A tryptophan on a helix is the landmark of this site on a NUDIX domain-containing protein from a Chloroflexota bacterium. The site also takes in loops with hydrophobic side chains, several charged residues and a strand with accessible backbone. The binder is a nanobody (VHH).

Target sequence: MVIRLPRSGNFTILPAMNAVFYRAAGGIVVRGKEVLVLRKLTKGEWMLPKGKVEDGETLEAAALRETREETGYRNPRVLTNLGTERAEFWLNNRRITRDETYFLMDLMDETRDEFPTHDDAEWDRAIFELHWIPLAEASERLDFEPAREFMRRAAQWLAAHYNHHHGSA

Starting nanobody: QVQLQESGGGLVQAGGSLRLSCAASGSTSSIFITGWYRQAPGKLRELVAAISKDDSTHYADSVKGRFTISRDNAKNTVYLQMNSLKAEDTAVYYCNARVWSPDTNRGYWGQGTQVTVSS

Here is the predicted structure of the unmutated complex.
Amino acid sequence: MVIRLPRSGNFTILPAMNAVFYRAAGGIVVRGKEVLVLRKLTKGEWMLPKGKVEDGETLEAAALRETREETGYRNPRVLTNLGTERAEFWLNNRRITRDETYFLMDLMDETRDEFPTHDDAEWDRAIFELHWIPLAEASERLDFEPAREFMRRAAQWLAAHYNHHHGSA
Amino acid sequence: QVQLQESGGGLVQAGGSLRLSCAASGSTSSIFITGWYRQAPGKLRELVAAISKDDSTHYADSVKGRFTISRDNAKNTVYLQMNSLKAEDTAVYYCNARVWSPDTNRGYWGQGTQVTVSS
């Protein structure tokens, strides 16, 4: 039996395989020497803002939208694309393949909503705590290897970008 | 800082009722969501019910119609009324209070209270 999932972003239904493919996009938000990470209250997992890419939405737009929705910060700005990694896992007797793309971001200002204003996802997101932690500690704090790799890329980009900017001394 | 004191857990027969209390003290004016979570042996902790400071409520599907969350602002206390209890409701129940600030929405946890439903 083939079960079709509702369309959300770039879902692809794989015929005769009982499998689902979709794309997700997320953000690594830095502020000074700190980075924003989320802690899921149910299991205590440390993760990054991320969500499904919707129909007609670019990866960058999805990452910005998901970052706003999950953190309440109104004005994140993309600095660079950190790349894409594929995750595969089982959920409800289906094989899920997901391409995850992360963008490095900063904040144009720190305006932040008290509650995320997205009503369908408000309570799901209520299970996340927001933590600003030292960038140097972040990769090891995160619980999943794709997110750790993206965090390492972010740190490398920032070091190279700041060194290039201040390298004239 | 916020401190949470849970009470009201115990042993109850299936079909019975219990009321859990979560009394908050300290800097409670910044609390914007208070919720009850539970964790059974060998299972992940799950959200059971939550109430926002504007009295909007949310319930897990497994408890809808049986559990009711409410708040008494004069006592800084959130209640979970648990009716029609089942064996699968057996768990440690935790209160969590989410505090908002411009930089974080950190939660504070109670110590947990055991609820055991006997058949």
């Amino acid at each position: 039996m083939v079960i079709r999932l509702p369309r959300s972003g770039n879902f692809t239904i794989l015929p005769a395989m009982n499998a689902v493919f979709y794309r997700a996009a997320g953000g690594i938000v830095v502020r000074g020497k700190e980075v924003l990470v989320l802690r899921k209250l149910t299991k205590g997992e440390w993760m990054l803002p991320k969500g499904k890419v919707e129909d007609g939405e670019t990866l960058e737009a999805a990452a910005l939208r998901e970052t706003r929705e999950e953190t309440g910060y109104r004005n994140p700005r993309v600095l660079t694309n950190l790349g894409t990694e594929r995750a595969e896992f089982w959920l409800n007797n289906r094989r899920i393949t997901r391409d995850e793309t992360y963008f490095l971001m900063d904040l144009m200002d720190e305006t932040r909503d008290e509650f995320p204003t997205h009503d369908d996802a408000e309570w799901d997101r209520a299970i996340f705590e927001l933590h600003w932690i030292p960038l140097a500690e972040a990769s090891e704090r995160l619980d999943f290897e794709p997110a750790r790799e993206f965090m390492r890329r972010a740190a490398q980009w920032l070091a190279a970008h700041y060194n290039h900017h201040h390298g004239s001394a | 800082q916020v401190q949470l004191q849970e009470s009201g857990g115990g042993l109850v027969q299936a079909g019975g009722s219990l009321r859990l209390s979560c009394a908050a003290s300290g800097s409670t004016s910044s609390i914007f969501i208070t919720g009850w979570y539970r964790q059974a042996p060998g299972k992940l902790r799950e959200l059971v019910a939550a109430i926002s400071k504007d009295d909007s409520t949310h319930y897990a599907d497994s408890v809808k119609g049986r559990f009711t969350i409410s708040r008494d602002n004069a006592k800084n206390t959130v209640y979970l009324q648990m009716n029609s209890l089942k064996a699968e409701d057996t768990a440690v129940y935790y209160c969590n209070a989410r505090v908002w600030s411009p930089d974080t929405n950190r939660g504070y946890w109670g110590q947990g209270t055991q609820v055991t439903v006997s058949s």

Every structure here is predicted, and every verdict on binding is computed from those models rather than measured. Residues are numbered sequentially along each chain, not by an antibody scheme.

At the start, the target's tryptophan, Trp123, lies against the binder's Ile33, Ala50 and His58. The binder's third variable loop, CDR3, runs along target Arg112 and the strand from Glu129 to His131, while binder Tyr37, Arg98 and Trp109 gather around target Leu41.

Problem: What does swapping the binder's serine 52 to tyrosine, in CDR2, do?

Solution: It scores far below the starting design. Ser52 only grazes target Trp123, and with tyrosine there the nanobody cannot be placed reliably. A large ring may simply lack room beside the helix.

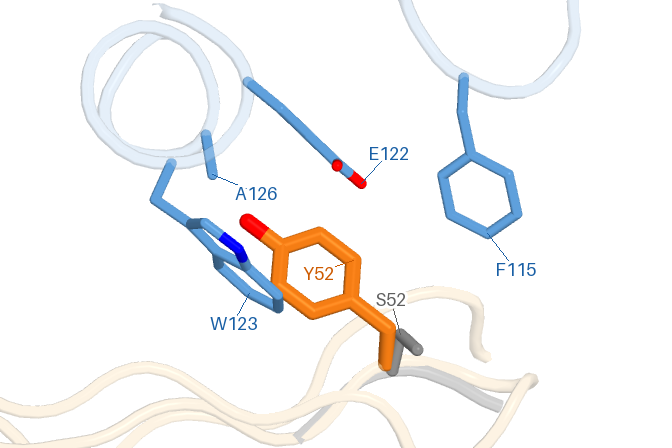
Serine 52 to tyrosine, laid onto the earlier pose near target Phe115 and Trp123, with the old side chain gray, the new one orange and target residues blue. Throughout, dashed lines are the polar contacts of just the one model drawn; a bond that most other predictions lack is treated as absent in the text.

Problem: How does asparagine 105 to valine, in CDR3, fare?

Solution: This swap is expected to hurt. Binder Asn105 hydrogen-bonds to the backbone of target Phe128 and Leu130 and rests against Glu129 and Leu130. The variant's pose is uncertain, but valine has no polar side-chain group, so lost hydrogen bonding is a plausible cause.

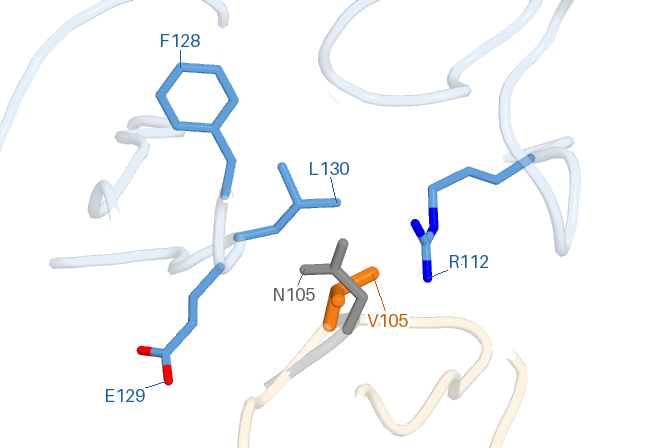
Asparagine 105 to valine, beside target Arg112, Phe128, Glu129 and Leu130.

Problem: What about asparagine 105 to lysine?

Solution: The variant falls far below the start. No dependable pose emerges. Lysine can donate hydrogen bonds, but it is probably too long to replace asparagine against the target's strand, and it may bring a positive charge near target Arg112.

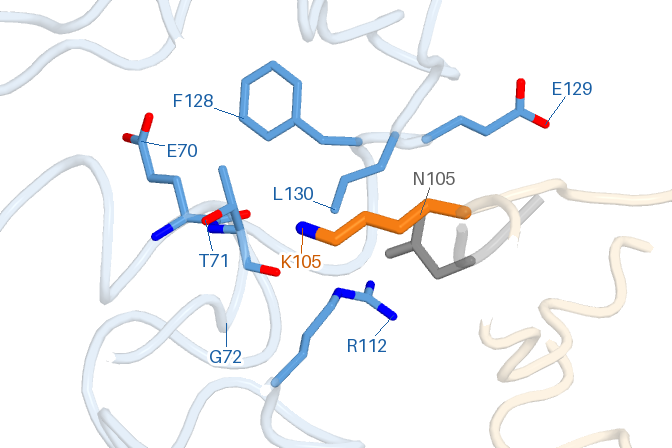
Asparagine 105 to lysine, overlaid on the earlier pose near target Glu70, Arg112 and Leu130.

Problem: In CDR1, what follows from isoleucine 33 to tyrosine?

Solution: It is expected to hurt badly. Binder Ile33 nestles against target Phe115 and Trp123, a hydrophobic setting suited to a compact, nonpolar side chain. Tyrosine may crowd those rings, though its model is too uncertain to show this.

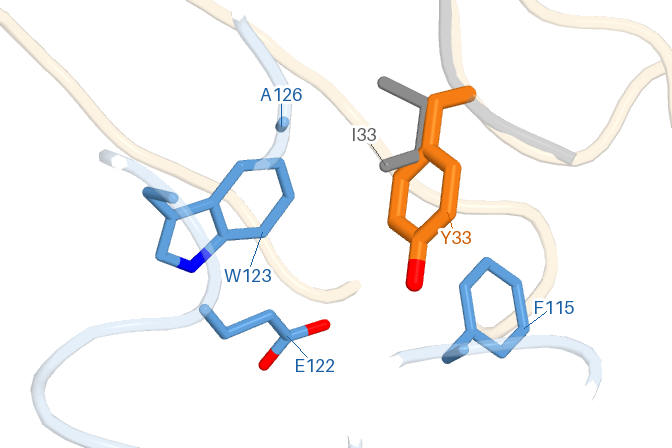
Isoleucine 33 to tyrosine, overlaid on the earlier pose with target Phe115, Trp123 and Ala126.

Problem: How does threonine 104 to tryptophan, in CDR3, compare?

Solution: It scores far below the start. Binder Thr104 hydrogen-bonds through its backbone to target Arg112 and also bonds to the backbone of target Leu130. The variant has no trustworthy placement, perhaps because so bulky a ring keeps the loop from lying close.

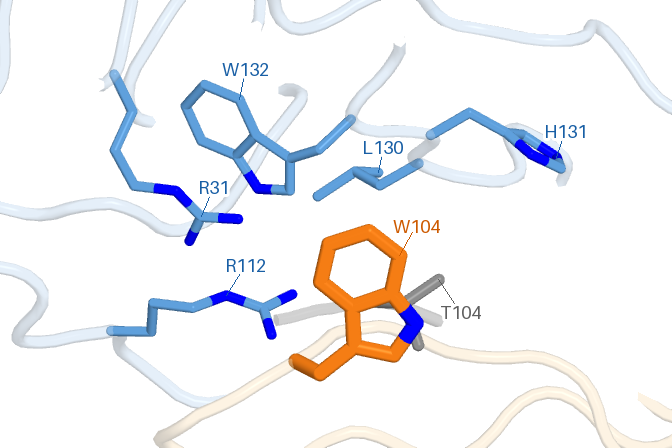
Threonine 104 to tryptophan, among target Arg31, Arg112, Leu130 and Trp132.

Problem: What happens when phenylalanine 32 to tyrosine in CDR1 joins aspartate 103 to proline and asparagine 105 to threonine in CDR3?

Solution: Together they are expected to hurt, so the start remains the best design so far. Beforehand, binder Phe32 touches target Phe115, binder Asp103 forms a salt bridge with target Arg31, and binder Asn105 holds the strand. The new contacts cannot be read with confidence. Losing the salt bridge is one suspect, but this trial isolates no swap.

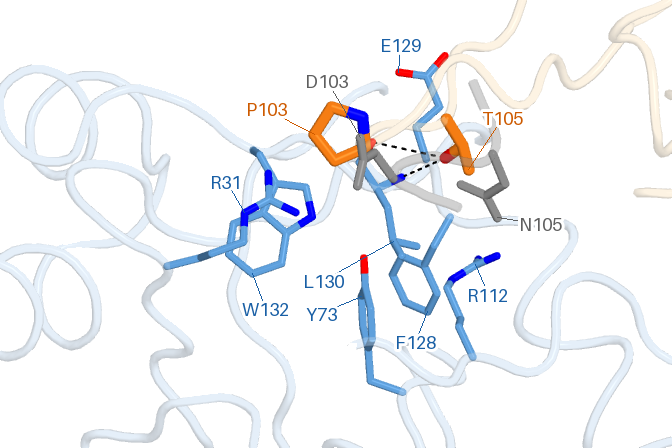
Aspartate 103 to proline and asparagine 105 to threonine, with target Arg31, Arg112 and Leu130.

Problem: What if asparagine 105 to threonine comes with two CDR2 swaps, aspartate 54 to glutamate and histidine 58 to lysine?

Solution: This set scores above the start, and all three swaps are carried forward. Binder Asp54 has no consistent partner, whereas the longer Glu54 hydrogen-bonds to target Thr117. Binder Lys58 leans on target Trp123, as the histidine does. Binder Thr105 gives up the bond to target Phe128, but bonds to target Arg112 and pairs backbone to backbone with Leu130.

Elsewhere, binder Ile33 gains target Thr117 and binder Arg98 settles against target Ala126, while CDR1 loses touch with target Phe115 and binder Pro102 with target Tyr73. The new polar contacts may outweigh these losses, but the credit belongs to the set.

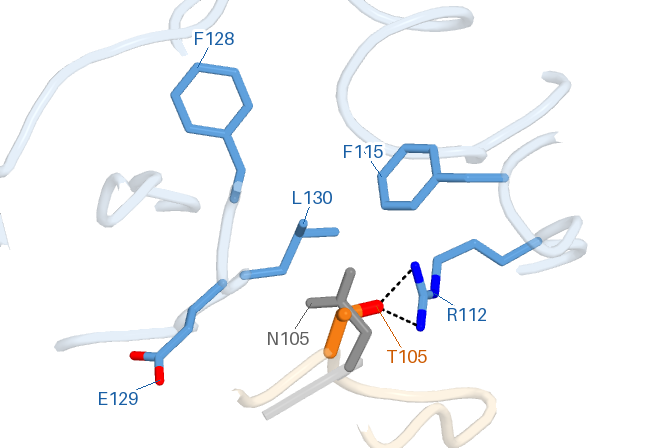
Asparagine 105 to threonine, with target Arg112, Phe115, Phe128 and Leu130.

Problem: On this design, what is the effect of threonine 104 to serine?

Solution: It is expected to help, and Ser104 joins the best design so far. Both residues make the same backbone hydrogen bond to target Arg112, and binder Pro102 loses a bond to that arginine, so the contacts do not explain the gain. Given the tryptophan result, the position may favor a small side chain.

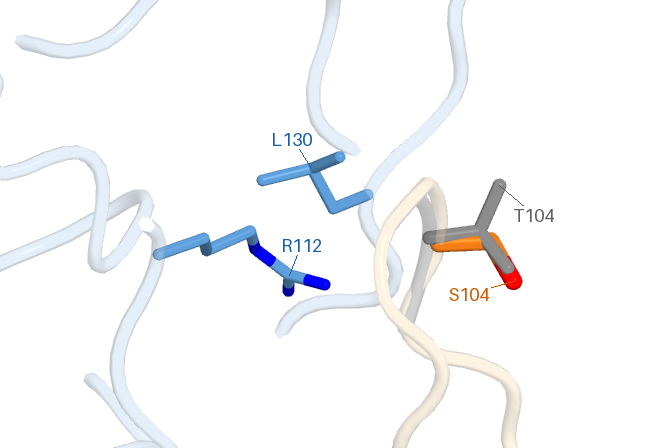
Threonine 104 to serine, next to target Arg112 and Leu130.

Problem: Next door in CDR3, how does aspartate 103 to asparagine do?

Solution: It scores far below the best design so far. The salt bridge with target Arg31 becomes an ordinary hydrogen bond, and binder Arg106 loses its bond to target His131. There are compensations: a backbone bond to target Trp132, extra packing on target Phe115 and Trp123, and no like charge beside target Glu110. That these fall short suggests the charge pair matters greatly.

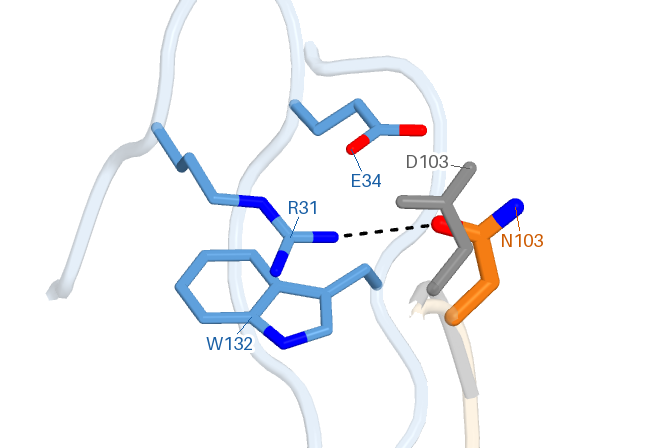
Aspartate 103 to asparagine, with the old binder laid onto the new pose near target Arg31, Glu34 and Trp132.

Problem: What comes of proline 102 to threonine, also in CDR3?

Solution: The swap is expected to hurt a great deal. Binder Pro102 only brushes target Tyr73 and Arg112, which hardly accounts for the drop, and the variant's pose is unresolved. Proline's rigid ring may hold the loop in a useful shape.

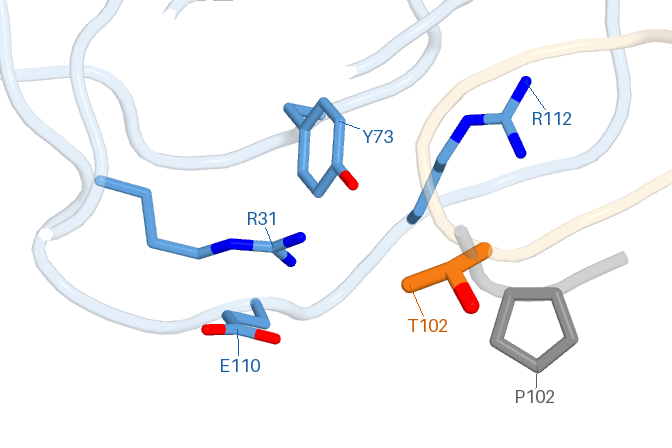
Proline 102 to threonine, overlaid on the earlier pose near target Tyr73 and Arg112.

Problem: How does isoleucine 33 to tyrosine fare with the accumulated swaps in place?

Solution: It scores below the best design so far. Here binder Ile33 touches target Thr117 and Trp123, while tyrosine reaches target Phe115, Trp123 and Ala126. Binder Pro102 regains its bond to target Arg112, but binder Ser52 and Ser56 both lose target Thr117. The larger ring seems to make its contacts at the expense of CDR2.

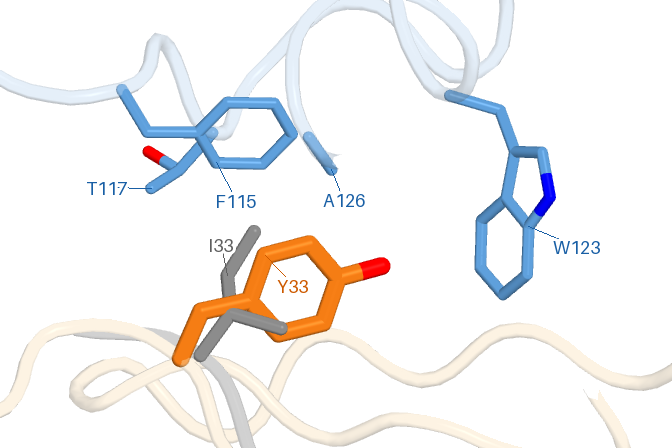
Isoleucine 33 to tyrosine, among target Phe115, Thr117, Trp123 and Ala126.

Problem: Where does isoleucine 51 to valine, in CDR2, land?

Solution: It scores about level with the best design so far and is not kept. Either residue merely skims target Trp123, so trimming one carbon probably changes little at the interface.

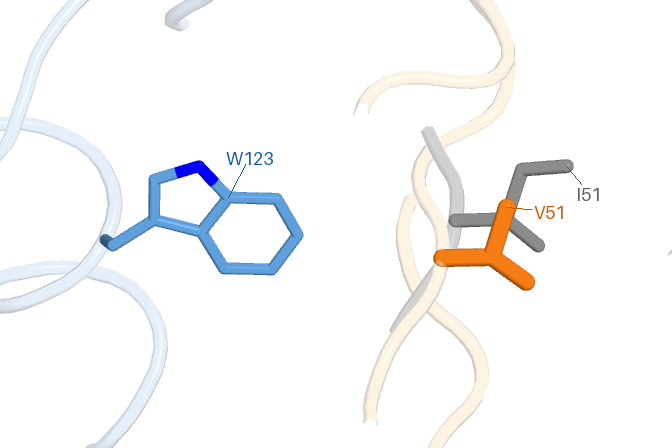
Isoleucine 51 to valine, near target Trp123.

Problem: What is the combined effect in CDR3 of proline 102 to leucine, aspartate 103 to glycine and glycine 107 to arginine?

Solution: The trio lands far below the best design so far. It removes the rigid proline and the partner of target Arg31, and adds bulk where the backbone of binder Gly107 bonds to target Glu129. With no reliable model of the complex, any of these could contribute.

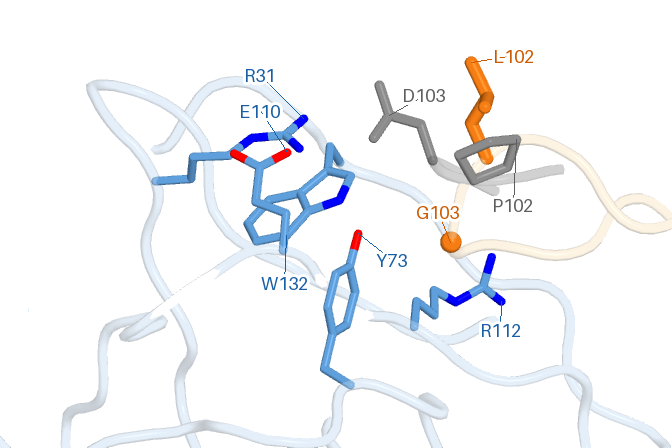
Aspartate 103 to glycine and proline 102 to leucine, overlaid on the earlier pose near target Arg31, Tyr73 and Arg112.

Problem: What does aspartate 103 to proline do alone?

Solution: It is expected to hurt severely. The pose is uncertain, but proline cannot form a salt bridge with target Arg31 and may also bend the loop. Together with the asparagine trial, this points to a need for negative charge here.

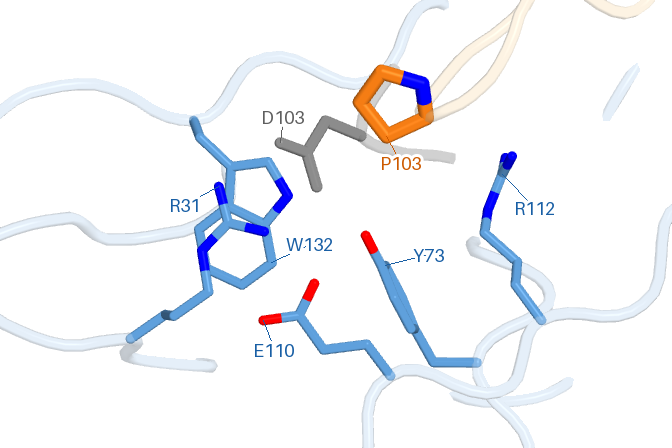
Aspartate 103 to proline, with target Arg31, Glu110 and Trp132.

Problem: How do phenylalanine 32 to tyrosine in CDR1, and arginine 98 to lysine and serine 104 to aspartate in CDR3, fare together?

Solution: They score far below the best design so far. In that design, binder Phe32 again meets target Phe115, and binder Ser104 bonds to target Arg112. Binder Arg98 lies across target Leu41, Ala126 and Ile127 and bonds to the alanine's backbone. The variant cannot be positioned with confidence, and no single swap can be blamed.

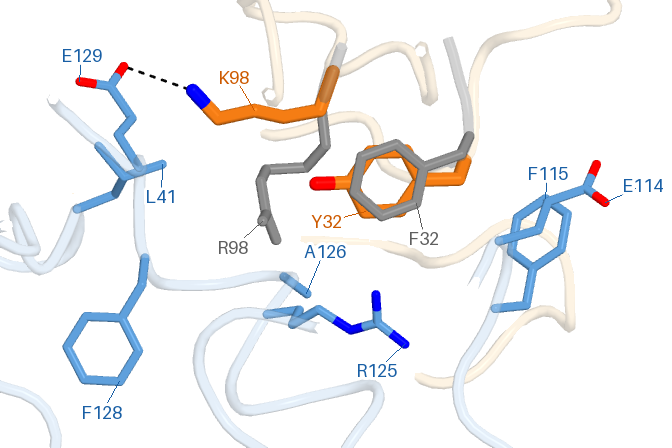
Arginine 98 to lysine and phenylalanine 32 to tyrosine, with target Leu41, Phe115 and Ala126.

Problem: What about arginine 98 to leucine?

Solution: This swap is expected to help greatly and is kept. Leucine gives up the contacts with target Ala126, hydrogen bond included, but stays against target Leu41 and Ile127. Binder Tyr37 gains packing on target Leu41, binder Ile33 trades target Thr117 for Ala126, and binder Ser56 bonds to target Trp123, though binder Arg106 loses a bond to target Leu130. Leucine probably suits this greasy patch because it covers it without burying a charge.

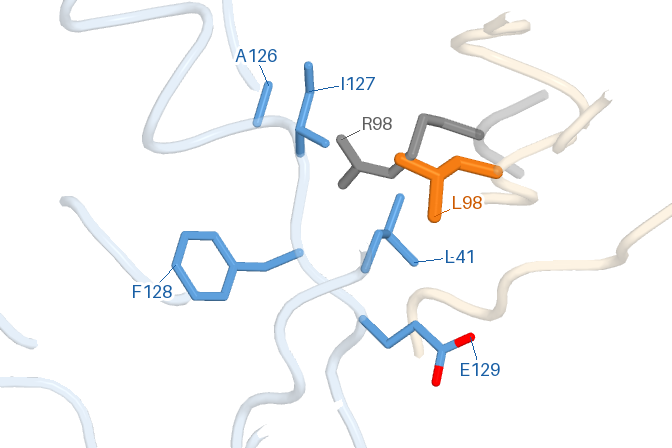
Arginine 98 to leucine, beside target Leu41, Ala126 and Ile127.

The best design overall carries aspartate 54 to glutamate, histidine 58 to lysine, arginine 98 to leucine, threonine 104 to serine and asparagine 105 to threonine. It scores far above the start, and its interface is predicted with confidence.

Final nanobody: QVQLQESGGGLVQAGGSLRLSCAASGSTSSIFITGWYRQAPGKLRELVAAISKEDSTKYADSVKGRFTISRDNAKNTVYLQMNSLKAEDTAVYYCNALVWSPDSTRGYWGQGTQVTVSS

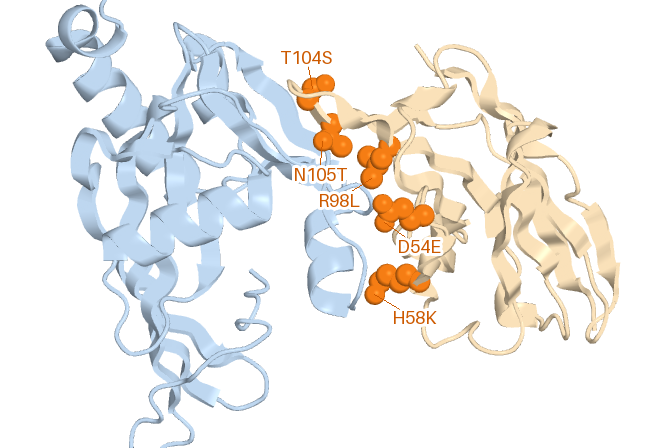
The whole final complex, with the target pale blue, the binder pale orange and side chains that differ from the start as orange spheres.

For this target, the predictions favor a nonpolar side chain at binder position 98, covering target Leu41 and Ile127, with framework Tyr37 and Trp109 also meeting that leucine. Around target Trp123 they favor compact binder residues, Ile33 and Ser52, over tyrosine. In the final model binder Lys58 touches that tryptophan and pairs with target Asp120, and binder Lys53 pairs with target Glu114, though neither lysine is tested alone.

Along CDR3, they favor proline at 102, a negative charge at 103 facing target Arg31, and a small serine at 104. Position 105 appears to suit a short polar residue that can hydrogen-bond between target Arg112 and the strand, although threonine's benefit is seen only alongside Glu54 and Lys58. The swaps predicted to be worth avoiding put large rings at binder positions 33, 52 or 104, put valine or lysine at 105, replace the proline at 102, or remove the charge at 103.